Editing an antibody Fv against pseudoazurin

Target, bacterial pseudoazurin: MKKSLFALLLTASVSAFAANYEVKMLNNGAEGGMVFEPGFVKAAVGDTVTFKPTHKGHWVQSKAVPEGVEGFLSEEDKEFTLKLTKEGVYVYTCPPHRLMNMSGVIQAGKAVNKAQAQAAVEEMEKRAMQNKGRLKKYLEQVK

Starting Fv, with heavy (HC) and light (LC) chains each numbered sequentially: VH: QVQLVQSGAEVKKPGSSVKVSCKASGGTSRYNITHWVRQAPGQGLEWIGRILRYSGSANYNQKFKGRATITADKSTSTAYMELSSLRSEDTAVYYCARLDLTDDDGRLYWGQGTLVTVSS VL: QIQLTQSPSSLSASVGDRVTITCSASSSVDNLYWYQQKPGKAPKAWIYYIFNLQSGVPSRFSGSGSGTDYTLTISSLQPEDFATYYCQQLRFSPPTFGGGTKVEIK

Computed backbone of the complex, before any changes:
């Protein structure tokens, strides 16, 4: 009898390369108007998130980041790549569409700043005039 | 409160250029946007473009792309709008308006306007 | 780009009158604002996101609408309400303005 099962176990090794996640900036999407798709990204430290200017009039502003992470503000209508340098929750919005709740959540590793992120999300949801609850639903996916 | 003071009125000949300044006093956030809007005599408001102070990135109404240049000087808290190849239809009051992205009410603060007259 | 059509372009009314101004958009916008402009002055932010009054705006002003059709209403016109009113949409780039409605007191 051959012991070929051991060879299959050795091929299950996962690459150590960082992953890149793409987020589209849309005027209309499957989740409604003025939307980042996907609105929630679960990633690891060292991964990147690339915001694609699929539709015009959008950019990205941080609203909460883990301790030690510098806030970010991207250029309008340009592709923007965010490197996830620290564990935690990153909350962001599209500035001209913040009242339409064009916002999203990234989790890199453990959600070490979840209370801070939750406070930011609550304030943003209070001010939203459209798509209420959208950002809260994304934060609920943080585990 | 933010106050915006613009440069004085100008009279220009067709084919020349004009550079309007907009100086802010008050407001300390580096996360602000300066918009430029014009109003021809007896007409409505027309958006020219905007600049994000943080990055220095500017975006333009396609109508003005190639003729308008919007810049900012962080050290003097001054934004500029330059319009080249002037025509008589560019006669207007030019306004700057500032939005602070850290202010949750989204209130625009407007400069007093700069009349630019283009005549031969 | 999104066109905003205001109606009427001008009107005259008496102090105490109810005044209604309309703004029709070429497509659904919802992210719609109103500005008041007095002669020789810069526009002032007046109503944000359809119906929210800016600080200091008198309660006789109101905004309403959805989709493509919006209104600004003055319940009892006062002499200080003489001005031109503009709608503006911010849903789509570029931002665009309506042509304005000039309100004159008889």
């Amino acid at each position: 009898m051959k012991k070929s099962l051991f060879a299959l176990l050795l091929t299950a090794s996962v690459s150590a390369f960082a992953a890149n996640y793409e987020v589209k900036m849309l005027n209309n999407g499957a989740e409604g108007g003025m939307v980042f798709e996907p609105g929630f990204v679960k990633a690891a430290v060292g991964d990147t998130v690339t915001f694609k200017p699929t539709h015009k009039g959008h950019w990205v502003q941080s609203k909460a980041v883990p301790e030690g992470v510098e806030g970010f503000l991207s250029e309008e209508d340009k592709e923007f790549t965010l490197k996830l340098t620290k564990e935690g929750v990153y909350v962001y919005t599209c500035p001209p569409h913040r009242l339409m709740n064009m916002s999203g959540v990234i989790q890199a590793g453990k959600a070490v700043n979840k209370a801070q992120a939750q406070a930011a999300v609550e304030e943003m949801e209070k001010r939203a005039m459209q798509n209420k609850g959208r950002l809260k639903k994304y934060l609920e996916q943080v585990k | 409160q933010v106050q915006l003071v613009q440069s004085g009125a100008e009279v220009k000949k067709p084919g020349s250029s004009v550079k309007v300044s907009c100086k802010a006093s008050g407001g300390t956030s580096r996360y602000n946007i300066t918009h430029w809007v014009r109003q021809a005599p007896g007409q409505g408001l027309e958006w020219i473009g905007r600049i994000l102070r943080y990055s220095g990135s500017a975006n333009y109404n396609q109508k003005f792309k190639g003729r308008a240049t919007i810049t900012a000087d962080k050290s003097t808290s001054t934004a500029y709008m330059e319009l080249s190849s002037l025509r008589s239809e560019d006669t207007a009051v030019y306004y700057c308006a500032r939005l602070d992205l850290t202010d949750d009410d989204g209130r625009l603060y407007w400069g007093q306007g700069t009349l630019v007259t283009v005549s031969s | 780009q999104i066109q905003l059509t205001q109606s009427p372009s001008s009107l005259s009314a008496s102090v105490g009158d109810r005044v209604t101004i309309t703004c029709s958009a070429s497509s659904s916008v919802d992210n719609l604002y109103w500005y008041q402009q007095k002669p020789g002055k810069a526009p002032k932010a007046w109503i944000y996101y359809i119906f929210n009054l800016q600080s200091g705006v008198p309660s006789r002003f109101s905004g309403s609408g959805s989709g493509t059709d919006y209104t600004l209403t003055i319940s009892s016109l006062q002499p200080e309400d003489f001005a031109t009113y503009y709608c503006q949409q911010l849903r789509f780039s570029p931002p665009t303005f309506g042509g304005g409605t000039k309100v004159e007191i008889k």

Every structure here, and every gain, loss or tie in binding, was computed rather than measured.

1. Against the starting design, HC R50->K with LC N31->S, Y48->D and F92->L likely lost heavily on binding. HC R50 had rested on target W59 and formed a salt bridge with target E76. LC N31 had hydrogen-bonded to the target's P96 backbone and touched its M100, while framework LC Y48 covered target L99 and LC F92 grazed target N27 and M34. The candidate had no reliable pose. A carboxylate beside a hydrophobic leucine was a plausible liability, though no edit was isolated.

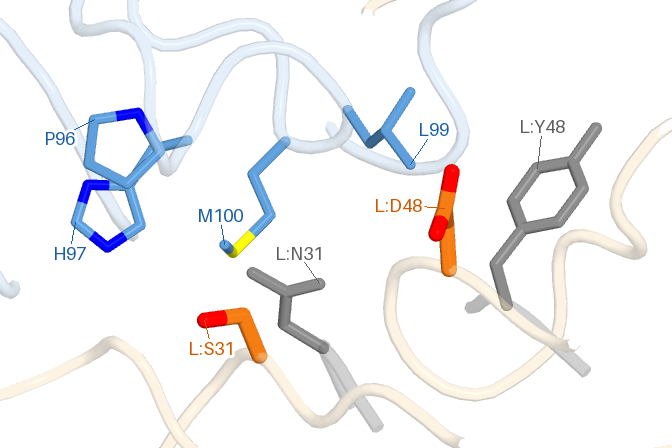
LC N31->S and Y48->D near target P96, H97, L99 and M100, with old side chains gray, new ones orange and target residues blue. Only one of the repeated predictions is pictured each time, with dashes for its possible hydrogen bonds; only those that persist from model to model count as bonds in the text.

2. HC Y54->L, T102->E and D104->G with LC F92->L were a probable improvement in predicted binding. In CDR-H3, HC D104 had touched target R127 but sat near the like charge of target E123, so glycine may have relieved repulsion. The HC E102 backbone gained a hydrogen bond to target R98. HC L54 reached target F72 as well as L73, and LC L92 settled against target K56. The pose shifted, giving LC R91 hydrogen bonds to target N27 and the K56 backbone while separating HC R50 from target W59 and E76. All four edits were carried forward as the incumbent.

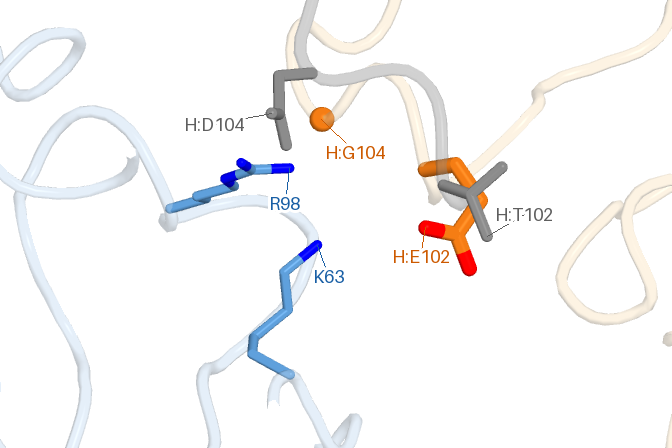
HC D104->G and T102->E near target K63 and R98, with the old binder laid onto the new pose.

3. HC Y31->F and L54->F were predicted to render the binder far more potent at binding the target. In CDR-H1, HC Y31 had hydrogen-bonded to target S62 and touched target G71. Phenylalanine gave up that bond but lay across target Q61, G71, F72 and L73. In CDR-H2, HC F54 extended the leucine's coverage to target E70 and G71. Broader aromatic packing on this loop plausibly outweighed the loss of the salt bridge from HC R30 to target E70. Elsewhere, LC S93 gained a hydrogen bond to target E76, as did the HC D103 backbone to target R98. This candidate became the incumbent.

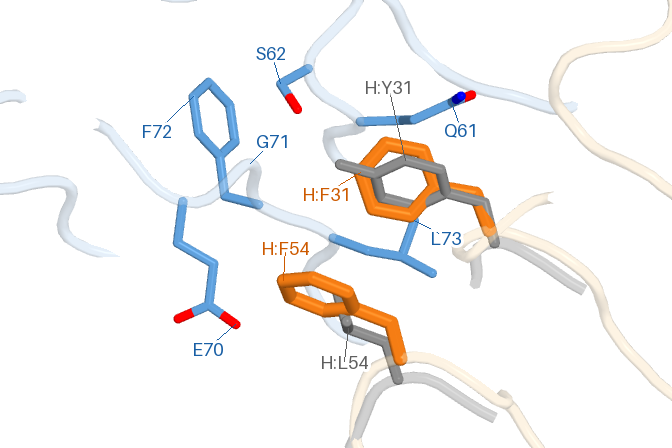
HC Y31->F and L54->F beside target Q61, S62 and E70 through L73.

4. Against the incumbent, HC G104->D with LC Q54->A likely lost on binding. The glycine's backbone had hydrogen-bonded to target R98. Aspartate traded that for a salt bridge with target R127, but also put negative charge back near target E123, apparently a poor exchange. LC position 54 had no persistent target contact in either form, and LC Y48 came off target L99. Neither edit was kept.

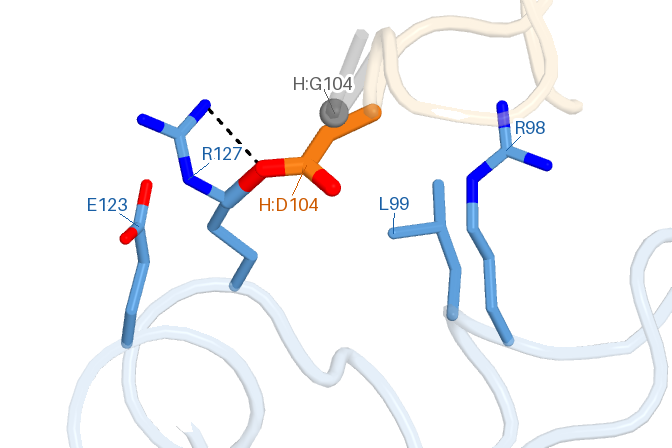
HC G104->D among target R98, L99, E123 and R127.

5. HC G104->D with LC D30->N was a probable impairment of modelled binding. This time HC D104 formed a salt bridge with target R98, yet still lay close to target E123. In CDR-L1, LC N30 stayed on target M100 without the aspartate's hydrogen bond to target H97. The incumbent stood. Losing alongside different companion edits cast suspicion on HC D104, although it was never tested alone.

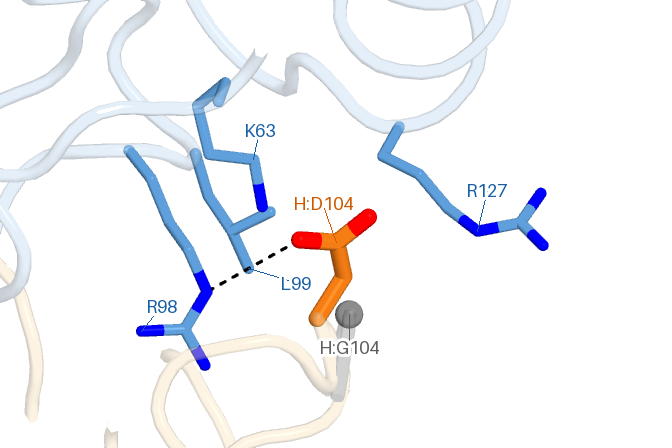
HC G104->D with target K63, R98, L99 and R127.

6. HC G56->L and LC V29->I left the binder much less potent in predicted binding. Neither position held a lasting target contact before or after, so direct contacts did not explain the result. Elsewhere, HC F31 lost target Q61, G71 and F72, while HC N32 and I33 picked up target L73. Replacing a flexible glycine may have reshaped the neighbouring loops. The candidate was dropped.

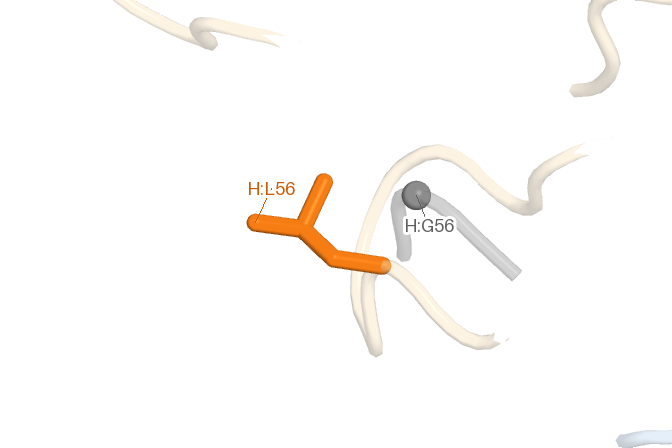
HC G56->L, with no target residue close enough to be drawn.

7. Compared with the incumbent, HC D103->S plus LC L92->M likely lost on binding by a wide margin. HC D103 had bonded to target R98 through its backbone, and LC L92 in CDR-L3 had leaned on target K56. Serine and methionine could in principle do similar jobs, but no dependable complex emerged, so the cause stayed unclear. Both were discarded.

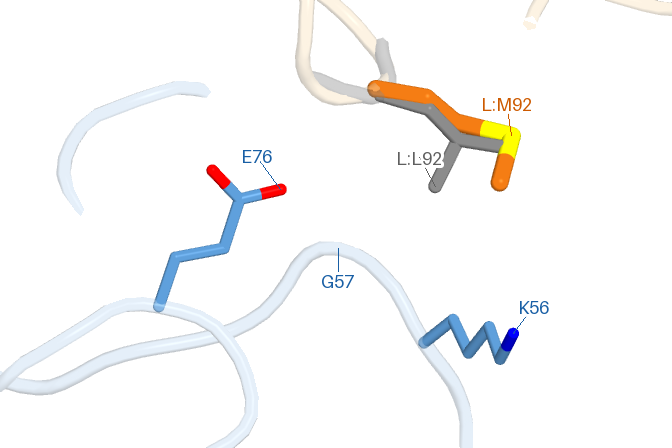
LC L92->M near target K56, G57 and E76, with the candidate laid onto the earlier pose.

8. For HC S55->Y, L101->S, E102->I and G104->Q, the prediction was a severe impairment of binding. HC L101 had nestled against target Q61, L73 and P95, and its backbone, like that of HC G104, had bonded to target R98. HC S55 had only brushed target E75, and HC E102 target Q61 and K63. The candidate could not be placed with confidence and was set aside. Swapping a well-packed leucine for a small polar serine was one plausible cause.

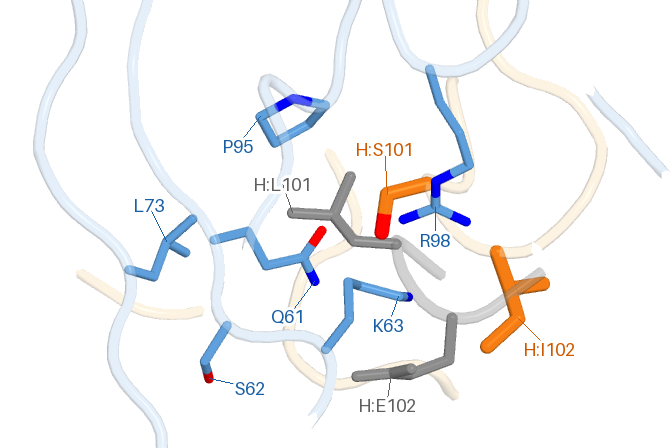
HC L101->S and E102->I near target Q61, K63, L73, P95 and R98.

9. LC D30->L and S93->R were expected to make the Fv a far less potent binder. LC L30 touched target M34 as well as M100, but could not replace the aspartate's hydrogen bond to target H97. LC R93 kept the backbone bond to target E76 and lost the side-chain one, forming no salt bridge despite its opposite charge. HC I33 and L52 also left target W59. The short polar side chains may have helped align the whole Fv, and the incumbent retained them.

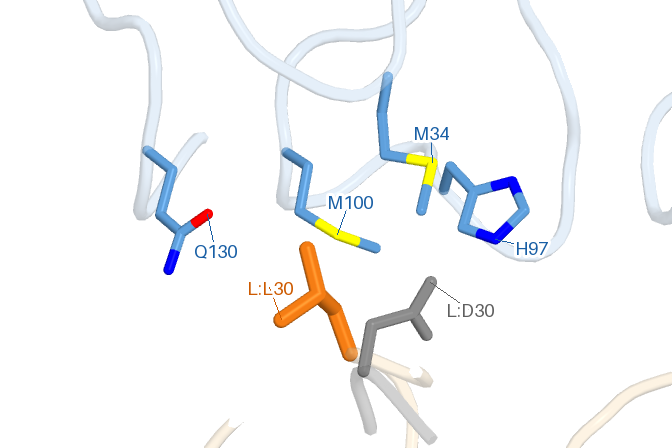
LC D30->L beside target M34, H97, M100 and Q130.

10. HC G106->L with LC F51->S likely lost badly to the incumbent on binding. HC G106 had scarcely reached target R98, whereas LC F51 in CDR-L2 had lain against target M129. With no trustworthy pose, the explanation was conjecture: serine may have removed useful hydrophobic contact, or leucine may have distorted CDR-H3. Neither went forward.

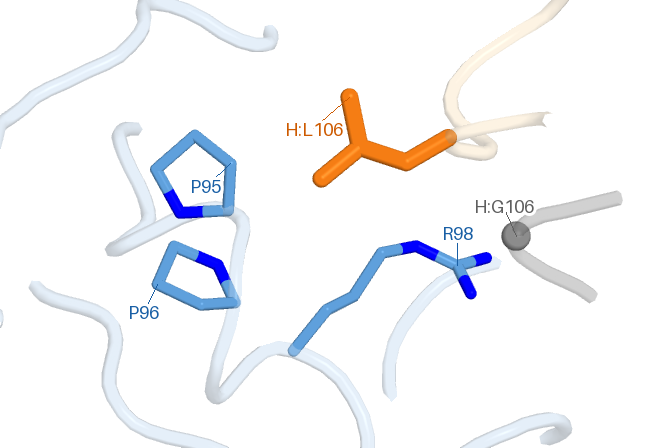
HC G106->L near target P95, P96 and R98.

11. HC F54->L, D103->G and G106->A with LC N52->T amounted to a large predicted impairment of binding. HC F54 had spanned target E70 through L73, HC D103 and G106 had bordered target R98, and LC N52 had touched target M129. No convincing pose was found, and the incumbent stayed. Leucine at HC 54 had been tolerated in candidate 2, so losing the ring may have been only part of the problem.

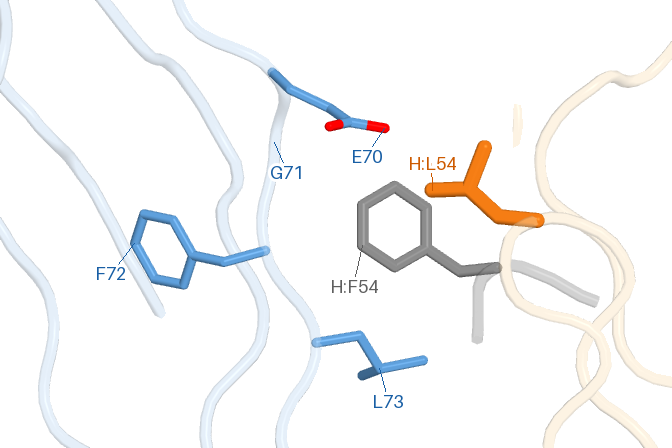
HC F54->L beside target E70 through L73, with the candidate laid onto the earlier pose.

12. HC F31->T, I33->Y and L101->Y with LC R91->S rendered the binder far less potent in computed binding. In a shifted pose, HC T31 held only target Q61, and HC Y101 touched target P95 and P96 but abandoned target Q61, L73 and R98. HC Y33 stayed on target W59. LC S91 exchanged the arginine's bonds to target N27 and K56 for a backbone bond to target H97. HC F54 also lost target G71 and F72, suggesting that reduced coverage of that loop contributed. The edits were dropped.

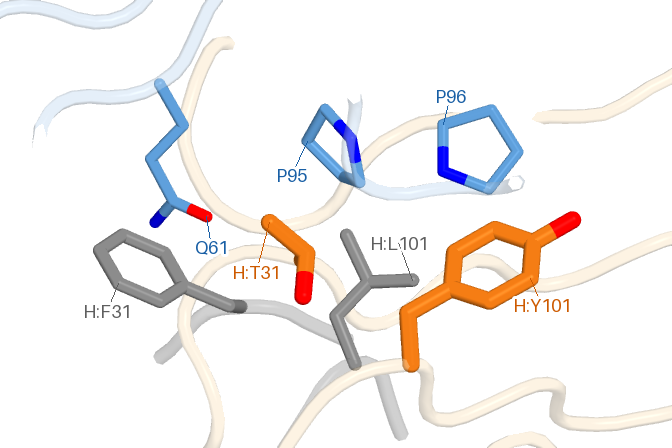
HC L101->Y and F31->T near target Q61, P95 and P96, with the old binder laid onto the new pose.

13. Against the incumbent, HC F31->W, R50->P and G106->R with LC N52->P likely lost a great deal of binding. HC F31 had covered target Q61 and G71 through L73, HC R50 had paired with target E75, and LC N52 had met target M129. The new pose was too uncertain to interpret. The prolines could have strained the backbone, tryptophan could have been too bulky, or HC R106 could have repelled nearby target R98. None was retained.

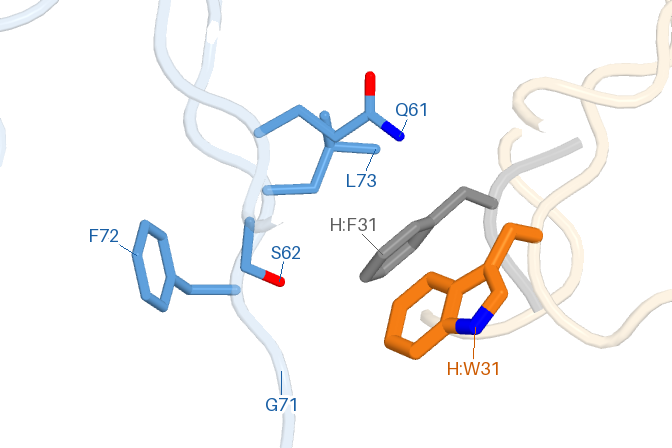
HC F31->W near target Q61, S62 and G71 through L73, with the candidate laid onto the earlier pose.

14. HC L52->Y, F54->Q and D103->Q with LC R91->S were a probable major impairment of modelled binding. HC L52 had sat on target W59, HC F54 on target E70 through L73, and the HC D103 backbone had bonded to target R98. No reliable pose resulted. Glutamine at HC 54 lacked the flat aromatic face, and serine at LC 91 presumably lacked arginine's reach to target N27 and K56, but the blame could not be divided. The incumbent was unchanged.

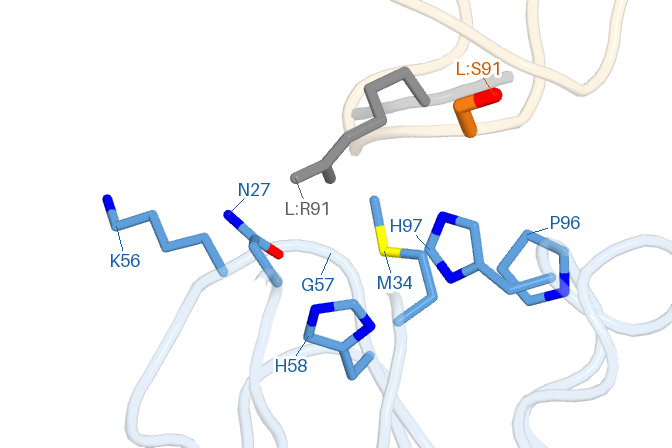
LC R91->S near target N27, M34, K56 and H97.

The best design overall was candidate 3, predicted to bind far better than the start, with a confidently modelled interface. It carried HC Y31->F, Y54->F, T102->E and D104->G, plus LC F92->L.

Final sequence: VH: QVQLVQSGAEVKKPGSSVKVSCKASGGTSRFNITHWVRQAPGQGLEWIGRILRFSGSANYNQKFKGRATITADKSTSTAYMELSSLRSEDTAVYYCARLDLEDGDGRLYWGQGTLVTVSS VL: QIQLTQSPSSLSASVGDRVTITCSASSSVDNLYWYQQKPGKAPKAWIYYIFNLQSGVPSRFSGSGSGTDYTLTISSLQPEDFATYYCQQLRLSPPTFGGGTKVEIK

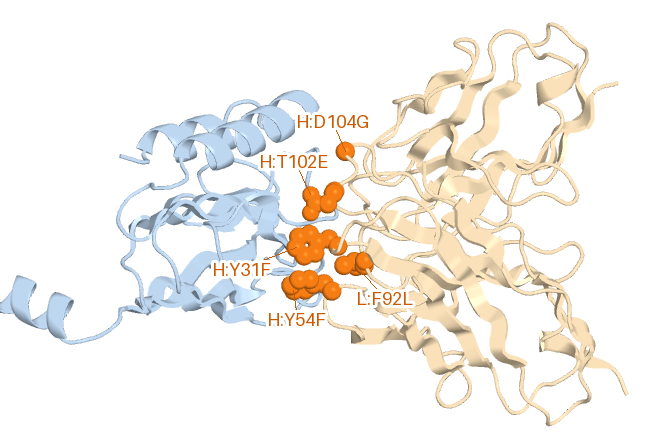
The whole final complex, with the target pale blue, the binder pale orange and side chains that differ from the start as orange spheres.

The predictions favored phenylalanines at HC 31 and 54 over the target's E70 to L73 loop, leucine at HC 101 against target Q61, L73 and P95, and aliphatic HC I33 and L52 on target W59. They also favored a CDR-H3 that offered its backbone to target R98, with glycine at HC 104.

On the light chain, the preferred design used aromatic LC Y48, Y49 and F51 to cover target L99, M100 and M129, and LC L92 against target K56. Its polar anchors included LC D30 to target H97, LC R91 to target N27 and K56, and LC S93 to target E76.

The predictions argued against an acid at HC 104, polar replacements for the hydrophobic contact residues, and larger side chains at HC G56 or G106. Since every candidate combined edits, these preferences for individual positions remained inferences.